Interviewer: The target is a DUF1643 domain-containing protein from Microbacteriaceae.

Target sequence: MIEYPKGHEPDFWSPTLEVQSHRFALGNTARASAGDPPLIAICMNPSYAMSSEADKTVNRLIQASIDNGHPGWVMLNLYPERATNSAHLTAYDAELSAANCAAIERVLRQYRVSEVLGAWGQLRHRTLRRAKKDVLDLLERLGVGLFTFDGLTASSDPRHPMPRGKPLLMTGDQRFLNWTDHRLTEVVP

Starting minibinder: MKILFISITIPFNKKGRKILIRIETDNGSFELEFDADSFNEEDLKEFIEEAKKRGYFVIVDVTFKRR

Modelled complex:
């Protein structure tokens, strides 16, 4: 069992824990506000992490929040269906994706967020690739920046916090991304 | 699609404290307070079911105050 770092356990989750099939958001927001927002990250889809039990991905994001001086964290997803292996995702459900986007938008508006961390890695399942378009179109519509610390994969996706065989350093300069023609590219300074 | 958010804020220690419920739709929002030690979850469940009958996709969020 993987534990949350003490003091950084989730105090916010969407939907309620009675719903096990999907998750829109998980976070610790007690010290956050619109004037001092949490680190907000968008991952692939929910996996192991629950209100009482962490996984390696969420703990890397929590550490990034601490290292970059944020008062808390919120983990969002491209697609809300819970699966530890994305190969087991079901077919894309447009209603579920729309609900996910509404939940994302609500979090971003609550904290008046201008930027989010992309952290989903390579997307092997077509459901995720379709959901990615929904989420990125939403960020564009809201004028919310998408950044990474560690650049893009060969598939032009922001790197996952725990790529196979190597944890990534999630500090330093924010590398902002453009979403054009259904492709992410880094903004050239 | 019509989405209804129900945001529940639950105190760590329920004695003498309030459960806050914010209900939010496209048309507006409102807040309700309930004494935490006497809150009736069945009333909330009935409200949720009625909203679903009226065509809402209902999203219930929870914030748990640890301090």
């Amino acid at each position: 069992m993987i534990e949350y770092p003490k003091g950084h356990e989730p105090d916010f989750w969407s939907p309620t824990l009675e719903v096990q099939s999907h998750r829109f958001a998980l976070g610790n927001t007690a010290r956050a506000s619109a004037g001092d927002p949490p680190l907000i990250a968008i991952c692939m889809n929910p996996s192991y992490a629950m209100s009482s039990e962490a996984d390696k991905t969420v703990n890397r994001l929590i550490q990034a929040s601490i290292d970059n001086g944020h008062p808390g964290w919120v983990m969002l997803n491209l697609y809300p269906e819970r699966a530890t292996n994305s190969a087991h995702l079901t077919a894309y459900d447009a209603e579920l994706s729309a609900a996910n986007c509404a939940a994302i938008e609500r979090v971003l508006r609550q904290y008046r967020v201008s930027e989010v961390l992309g952290a989903w890695g390579q997307l092997r399942h077509r459901t995720l690739r379709r959901a990615k378009k929904d989420v990125l179109d939403l960020l564009e519509r809201l004028g919310v920046g998408l950044f990474t610390f560690d650049g893009l994969t060969a598939s032009s996706d922001p790197r996952h916090p725990m790529p196979r065989g190597k944890p990534l350093l999630m500090t330093g300069d924010q590398r902002f991304l453009n979403w054009t023609d259904h492709r992410l590219t880094e903004v050239v300074p | 699609m019509k989405i209804l958010f129900i945001s529940i804020t639950i105190p760590f220690n329920k004695k003498g404290r309030k459960i806050l419920i914010r209900i939010e739709t496209d048309n507006g929002s409102f807040e309700l307070e309930f004494d935490a030690d006497s809150f009736n979850e069945e009333d909330l469940k009935e409200f949720i079911e009625e909203a679903k009958k009226r065509g809402y996709f209902v999203i219930v969020d929870v914030t748990f105050k640890r301090r």

Designer: Every structure and binding outcome here comes from computation, not from experimental measurement.

Interviewer: What does M1G/S7F do?

Designer: It is predicted to diminish binding sharply. The binder's Met1 rests against the target's helical Glu95, Ala98 and Ala99, while its Ser7 hydrogen-bonds to target Arg106. Glycine has no side chain and phenylalanine no hydroxyl, but the variant cannot be placed reliably, so the cause is unclear.

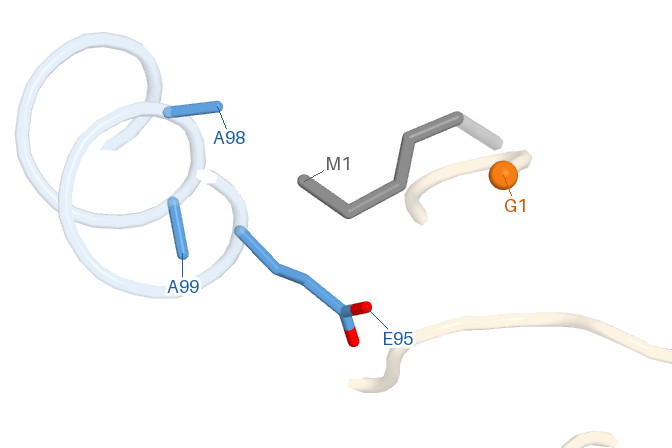
M1G overlaid on the earlier pose near Glu95, Ala98 and Ala99, with the old side chain gray, the new residue orange and target residues blue. The close-ups each come from a single predicted structure, whose polar contacts are dashed; the description keeps to bonds found in a majority of the models.

Interviewer: And F5Y/T25S/F64L?

Designer: This is expected to be a much weaker binder, with no dependable pose. The binder's Phe5 covers target Ala102, Ala103 and Arg106, where a hydroxyl might be awkward to bury. Its Phe64 leans on target Trp13, and its Thr25 makes no lasting contact.

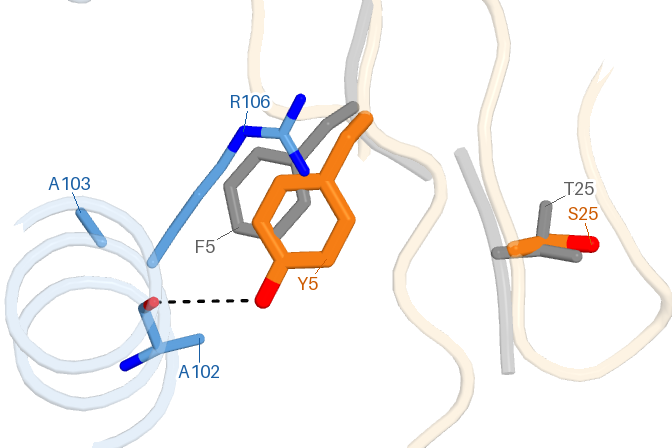
F5Y and T25S, with target Ala102, Ala103 and Arg106.

Interviewer: How does E24Y/V60M fare?

Designer: It is predicted to diminish binding greatly. Tyrosine removes the charge behind binder Glu24's salt bridge to target Arg106. Methionine replaces Val60, a good strand former that meets target Thr16 through both backbone and side chain. Either could matter, and the new arrangement is uncertain.

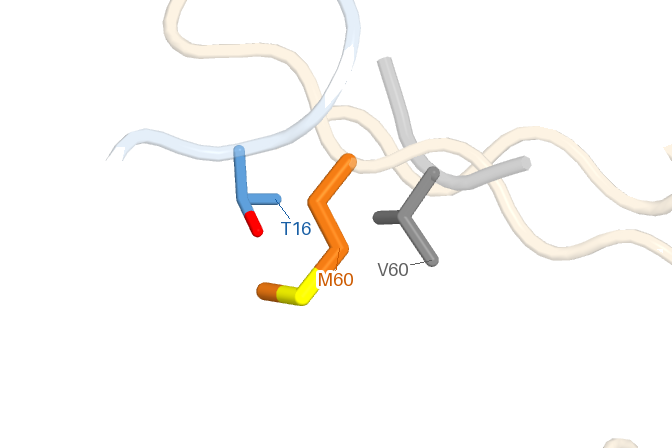
V60M overlaid on the earlier pose beside target Thr16.

Interviewer: What about I3A/F5E/F64Y?

Designer: Expect a far weaker binder, without a settled position. The binder's Ile3 only grazes target Ala98, Ala99 and Ala102, and Phe64 keeps a ring as tyrosine. Glutamate at 5 might pair with target Arg106, but it also brings charge to a nonpolar patch, a plausible cost.

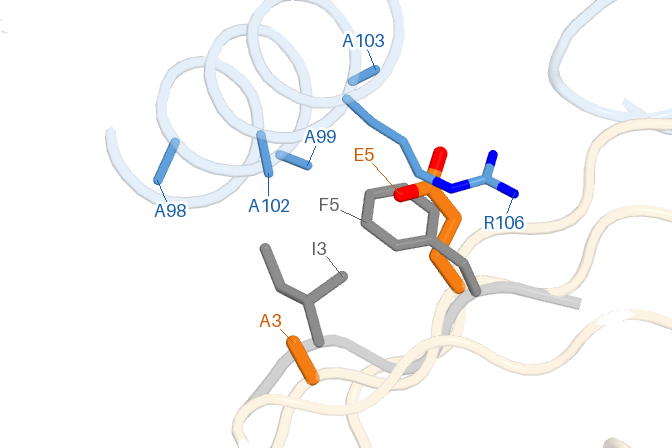
F5E and I3A overlaid on the earlier pose near target Ala98, Ala99, Ala102, Ala103 and Arg106.

Interviewer: Suppose the mutations are E24H/I59L/R66E.

Designer: They are predicted to diminish binding severely, leaving the pose unresolved. Histidine cannot supply Glu24's negative charge to target Arg106. Leucine reshapes binder position 59, which touches target Phe24, and the change at 66 reverses a charge that brushes the target's Glu9, Pro10 and Asp11.

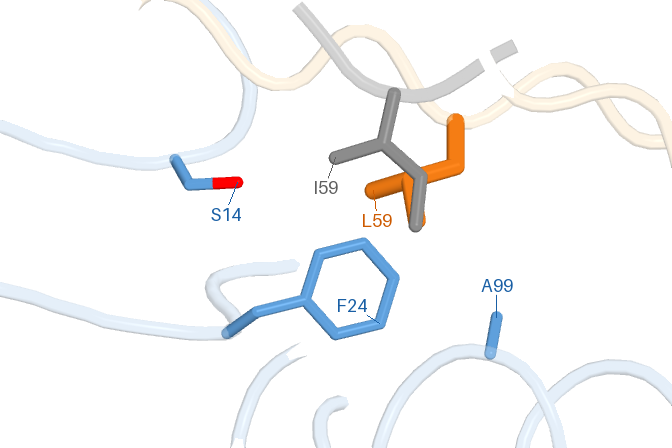
I59L with target Ser14, Phe24 and Ala99.

Interviewer: What comes of F57I/V62F?

Designer: The variant is expected to be a much weaker binder. The binder's Phe57 lies against target Glu95 and Ala99. Its Val62 pairs backbones with target Trp13 and nestles against Trp13 and Thr16. A ring at 62 may crowd that pairing, though no trustworthy pose confirms it.

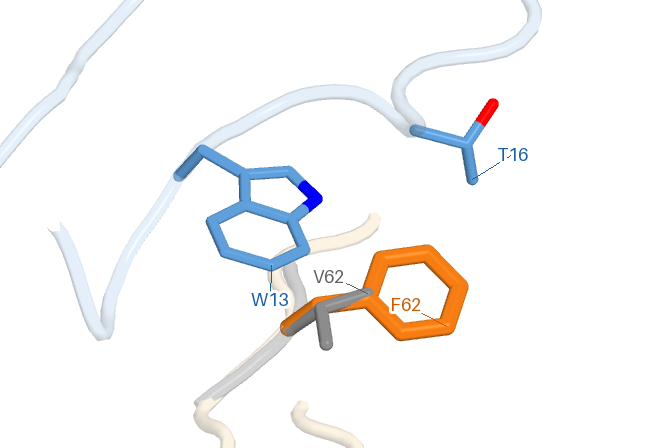
V62F beside target Trp13 and Thr16.

Interviewer: And D61W/T63K?

Designer: That pair is predicted to boost binding. The binder's Asp61 touches target Phe12 and Ser14 and forms a salt bridge with Arg106. Tryptophan gives up the bridge but spreads across Phe12, Ser14, Ala25, Ala103, Arg106 and Val107, suggesting that this largely nonpolar site suits a ring. Where binder Thr63 only skims target Asp11 and Phe12, lysine lies against both, forms a salt bridge with Asp11 and hydrogen-bonds to Thr29.

Nearby, binder Ile59 gains target Ala99, Phe5 loses Ala103, and Val60 trades its backbone bond with Thr16 for one to Ser14. The two mutations' contributions cannot be separated, and both enter the best design so far.

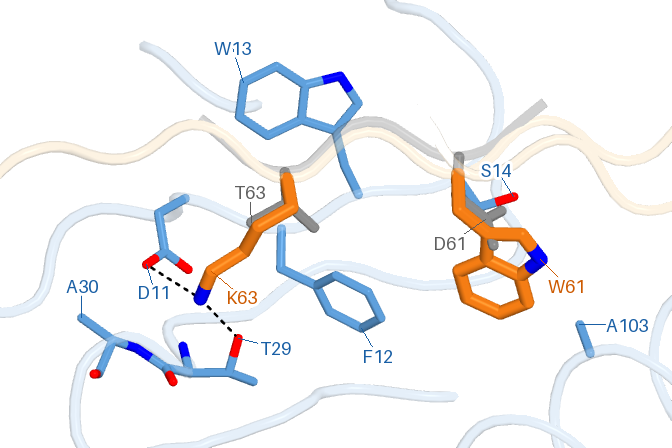
D61W and T63K with target Asp11, Phe12, Trp13, Ser14, Thr29, Ala30 and Ala103.

Interviewer: From there, what does D26E/F57N/K63R do?

Designer: It is predicted to diminish binding steeply, with no reliable placement. The binder's Asp26 has no stable target contact. Asparagine removes the Phe57 ring, which now touches target Phe24 too, while arginine keeps Lys63's charge but may fit differently at target Asp11 and Thr29.

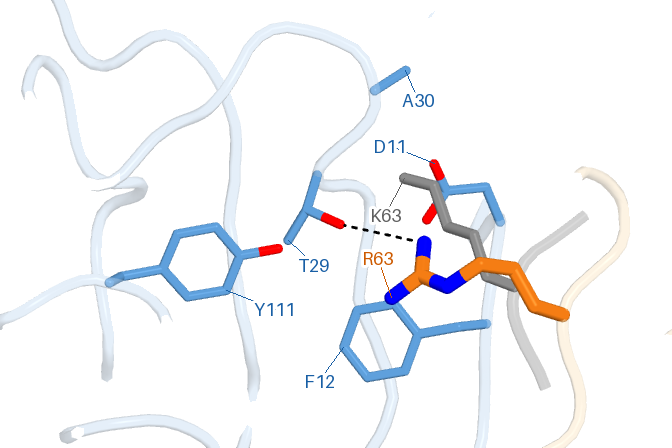
K63R with target Asp11, Phe12, Thr29, Ala30 and Tyr111.

Interviewer: How about K45Q/W61F?

Designer: This is expected to be a much stronger binder. Phenylalanine keeps tryptophan's contacts except for target Ala25, so the smaller ring may sit more comfortably between the target's strand and helix. Binder position 45 goes from a glancing contact with target Glu18 to nothing steady. The ring is the likelier explanation, but it is not tested alone. Both mutations join the best design so far.

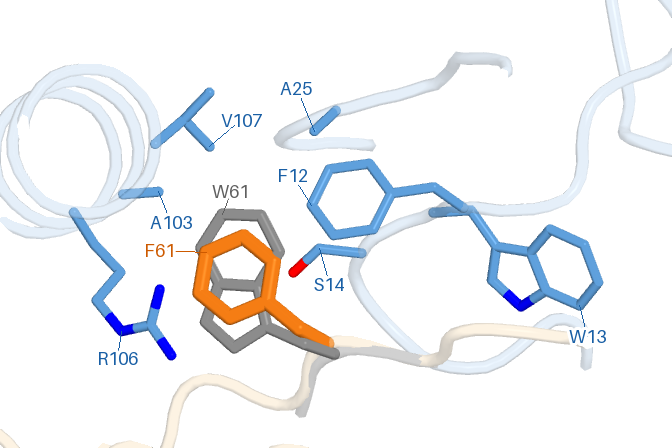
W61F with target Phe12, Trp13, Ser14, Ala25, Ala103, Arg106 and Val107.

Interviewer: What happens with E24Y/F61Y/K63W?

Designer: Together they are predicted to diminish binding heavily. The binder loses the charge facing target Arg106 and the amine that bonds to Thr29, and adds a hydroxyl at the mostly nonpolar site around Phe61. With the pose in doubt, none can be singled out.

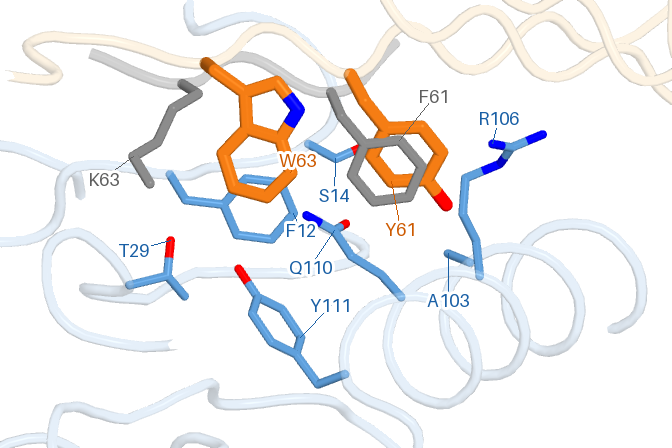
F61Y and K63W with target Phe12, Ser14, Thr29, Ala103, Arg106, Gln110 and Tyr111.

Interviewer: And M1I/I59F?

Designer: The result is expected to be a far weaker binder, with no clear pose. Isoleucine is shorter and stiffer than Met1 and may cover the target helix less well. A ring could also be too bulky where binder Ile59 meets target Phe24 and Ala99.

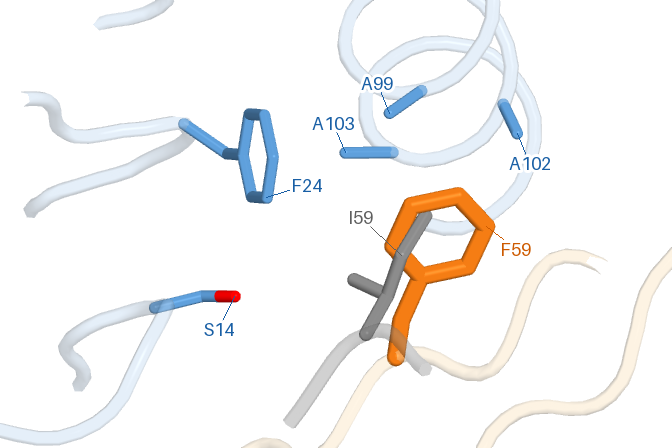
I59F with target Ser14, Phe24, Ala99, Ala102 and Ala103.

Interviewer: Where does F5L/F61I lead?

Designer: It is predicted to diminish binding markedly. The binder shifts to a different pose, in which neither new residue holds a steady target contact. Before, Phe5 covers target Ala102 and Arg106, and Phe61 spans from Phe12 to Val107. Both replacements are hydrophobic, so size or flat shape probably matters at one or both sites.

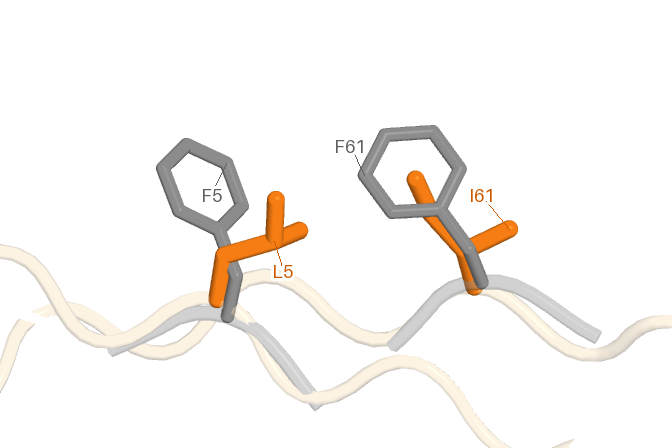
F61I and F5L with the old binder overlaid on the new pose, and no target residue near enough to draw.

Interviewer: What about F57R/F64H?

Designer: This is expected to be a much weaker binder, and its position is unresolved. Arginine could in principle pair with target Glu95, but it sacrifices the Phe57 ring over Ala99. Histidine puts a smaller, more polar ring where binder Phe64 meets target Trp13.

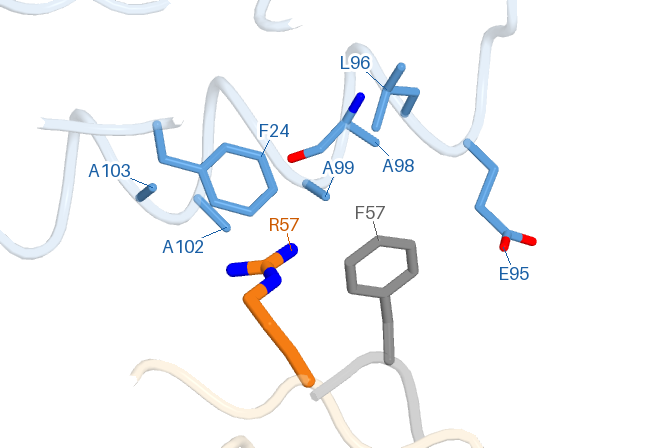
F57R overlaid on the earlier pose near target Phe24, Glu95, Leu96, Ala98, Ala99, Ala102 and Ala103.

Interviewer: How does M1G/F57H turn out?

Designer: It is predicted to diminish binding drastically. The binder's Met1 and Phe57 both lie over target Glu95 and Ala99, so this probably strips nonpolar cover from one stretch of helix. No firm pose emerges to check that.

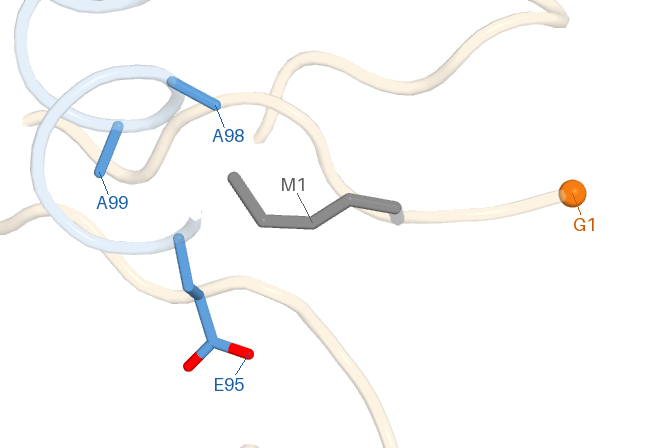
M1G overlaid on the earlier pose near target Glu95, Ala98 and Ala99.

Interviewer: And E24A/F61L/F64L?

Designer: Expect a far weaker binder, with no convincing placement. Alanine erases the salt bridge to target Arg106, while the leucines replace the rings against target Phe12 and Trp13. These losses cannot be weighed separately.

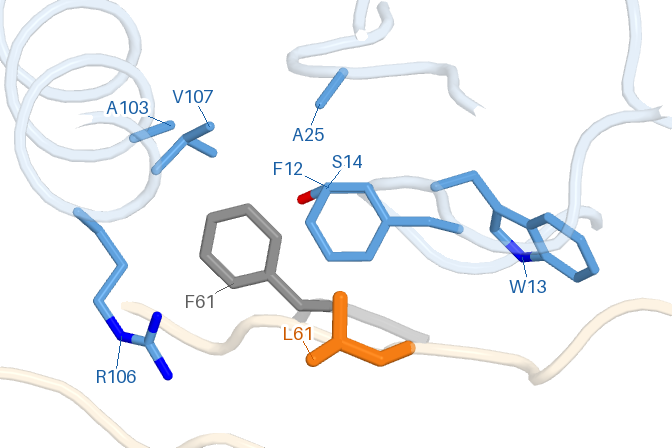
F61L overlaid on the earlier pose near target Phe12, Trp13, Ser14, Ala25, Ala103, Arg106 and Val107.

Interviewer: What does S7F/E41Q/F64L do?

Designer: It is predicted to boost binding. Binder position 7 exchanges its hydrogen bond to target Arg106 for a ring resting against that arginine, a pairing that often suits aromatics. Leu64 keeps the backbone bond to target Asp11, and its side chain touches Asp11 instead of Trp13. Position 41 has no lasting contact either way. Meanwhile, binder Met1 loses target Ala99, Phe61 loses Arg106, and Lys63 no longer lies against Asp11.

All three mutations are kept, though none earns sole credit. S7F and F64L also appear in earlier variants expected to be much weaker binders, so those setbacks may reflect their companion mutations or the surrounding sequence.

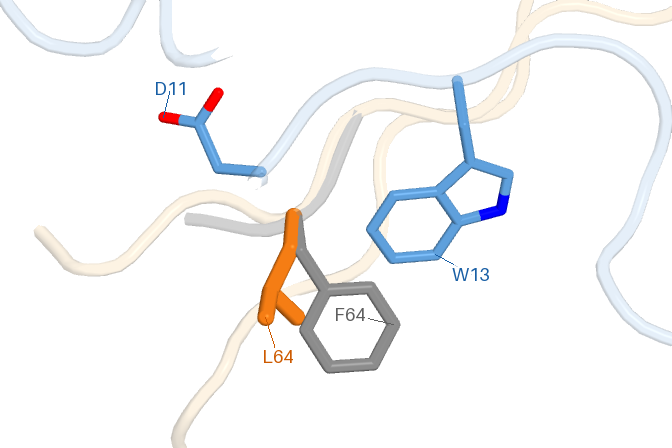
F64L with target Asp11 and Trp13.

Interviewer: Which design comes out best overall?

Designer: That last variant, which carries S7F/E41Q/K45Q/D61F/T63K/F64L relative to the start. It is expected to be a much stronger binder than the starting design, and its interface is predicted with confidence.

Final sequence: MKILFIFITIPFNKKGRKILIRIETDNGSFELEFDADSFNQEDLQEFIEEAKKRGYFVIVFVKLKRR

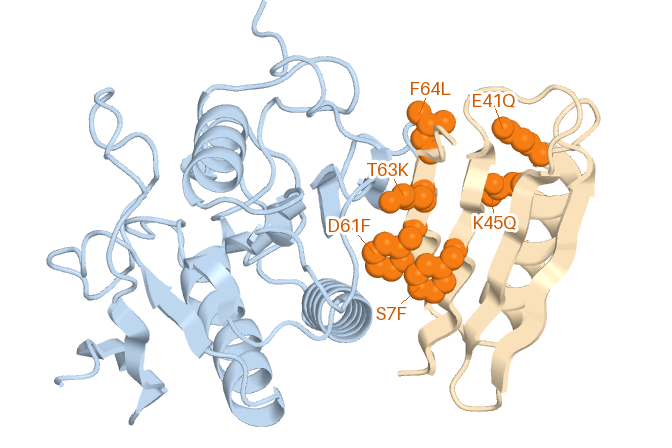
The final complex, with the target pale blue, the binder pale orange and side chains that differ from the start as orange spheres.

Interviewer: So what does this target want from a binder?

Designer: The predictions favor a strand running along the target's Asp11 to Thr16, held by backbone hydrogen bonds from binder Val60, Val62 and Leu64. On that strand, they favor phenylalanine at 61, reaching target Phe12, Ser14, Ala103 and Val107, and lysine at 63, bonding to Thr29.

They also favor nonpolar cover for the target's alanine-rich helix, from binder Met1, Ile3, Phe5, Phe57 and Ile59. Target Arg106 is best met by rings at 5 and 7 and a negative charge at 24, although the binder's Arg22 still leaves a like charge nearby.

The predictions argue against removing that negative charge, shrinking Met1, replacing the rings at 5, 57 or 61 with aliphatic or more polar side chains, and adding bulk at 59, 60 or 62. Since every variant combines mutations, those cautions are inferences about individual positions.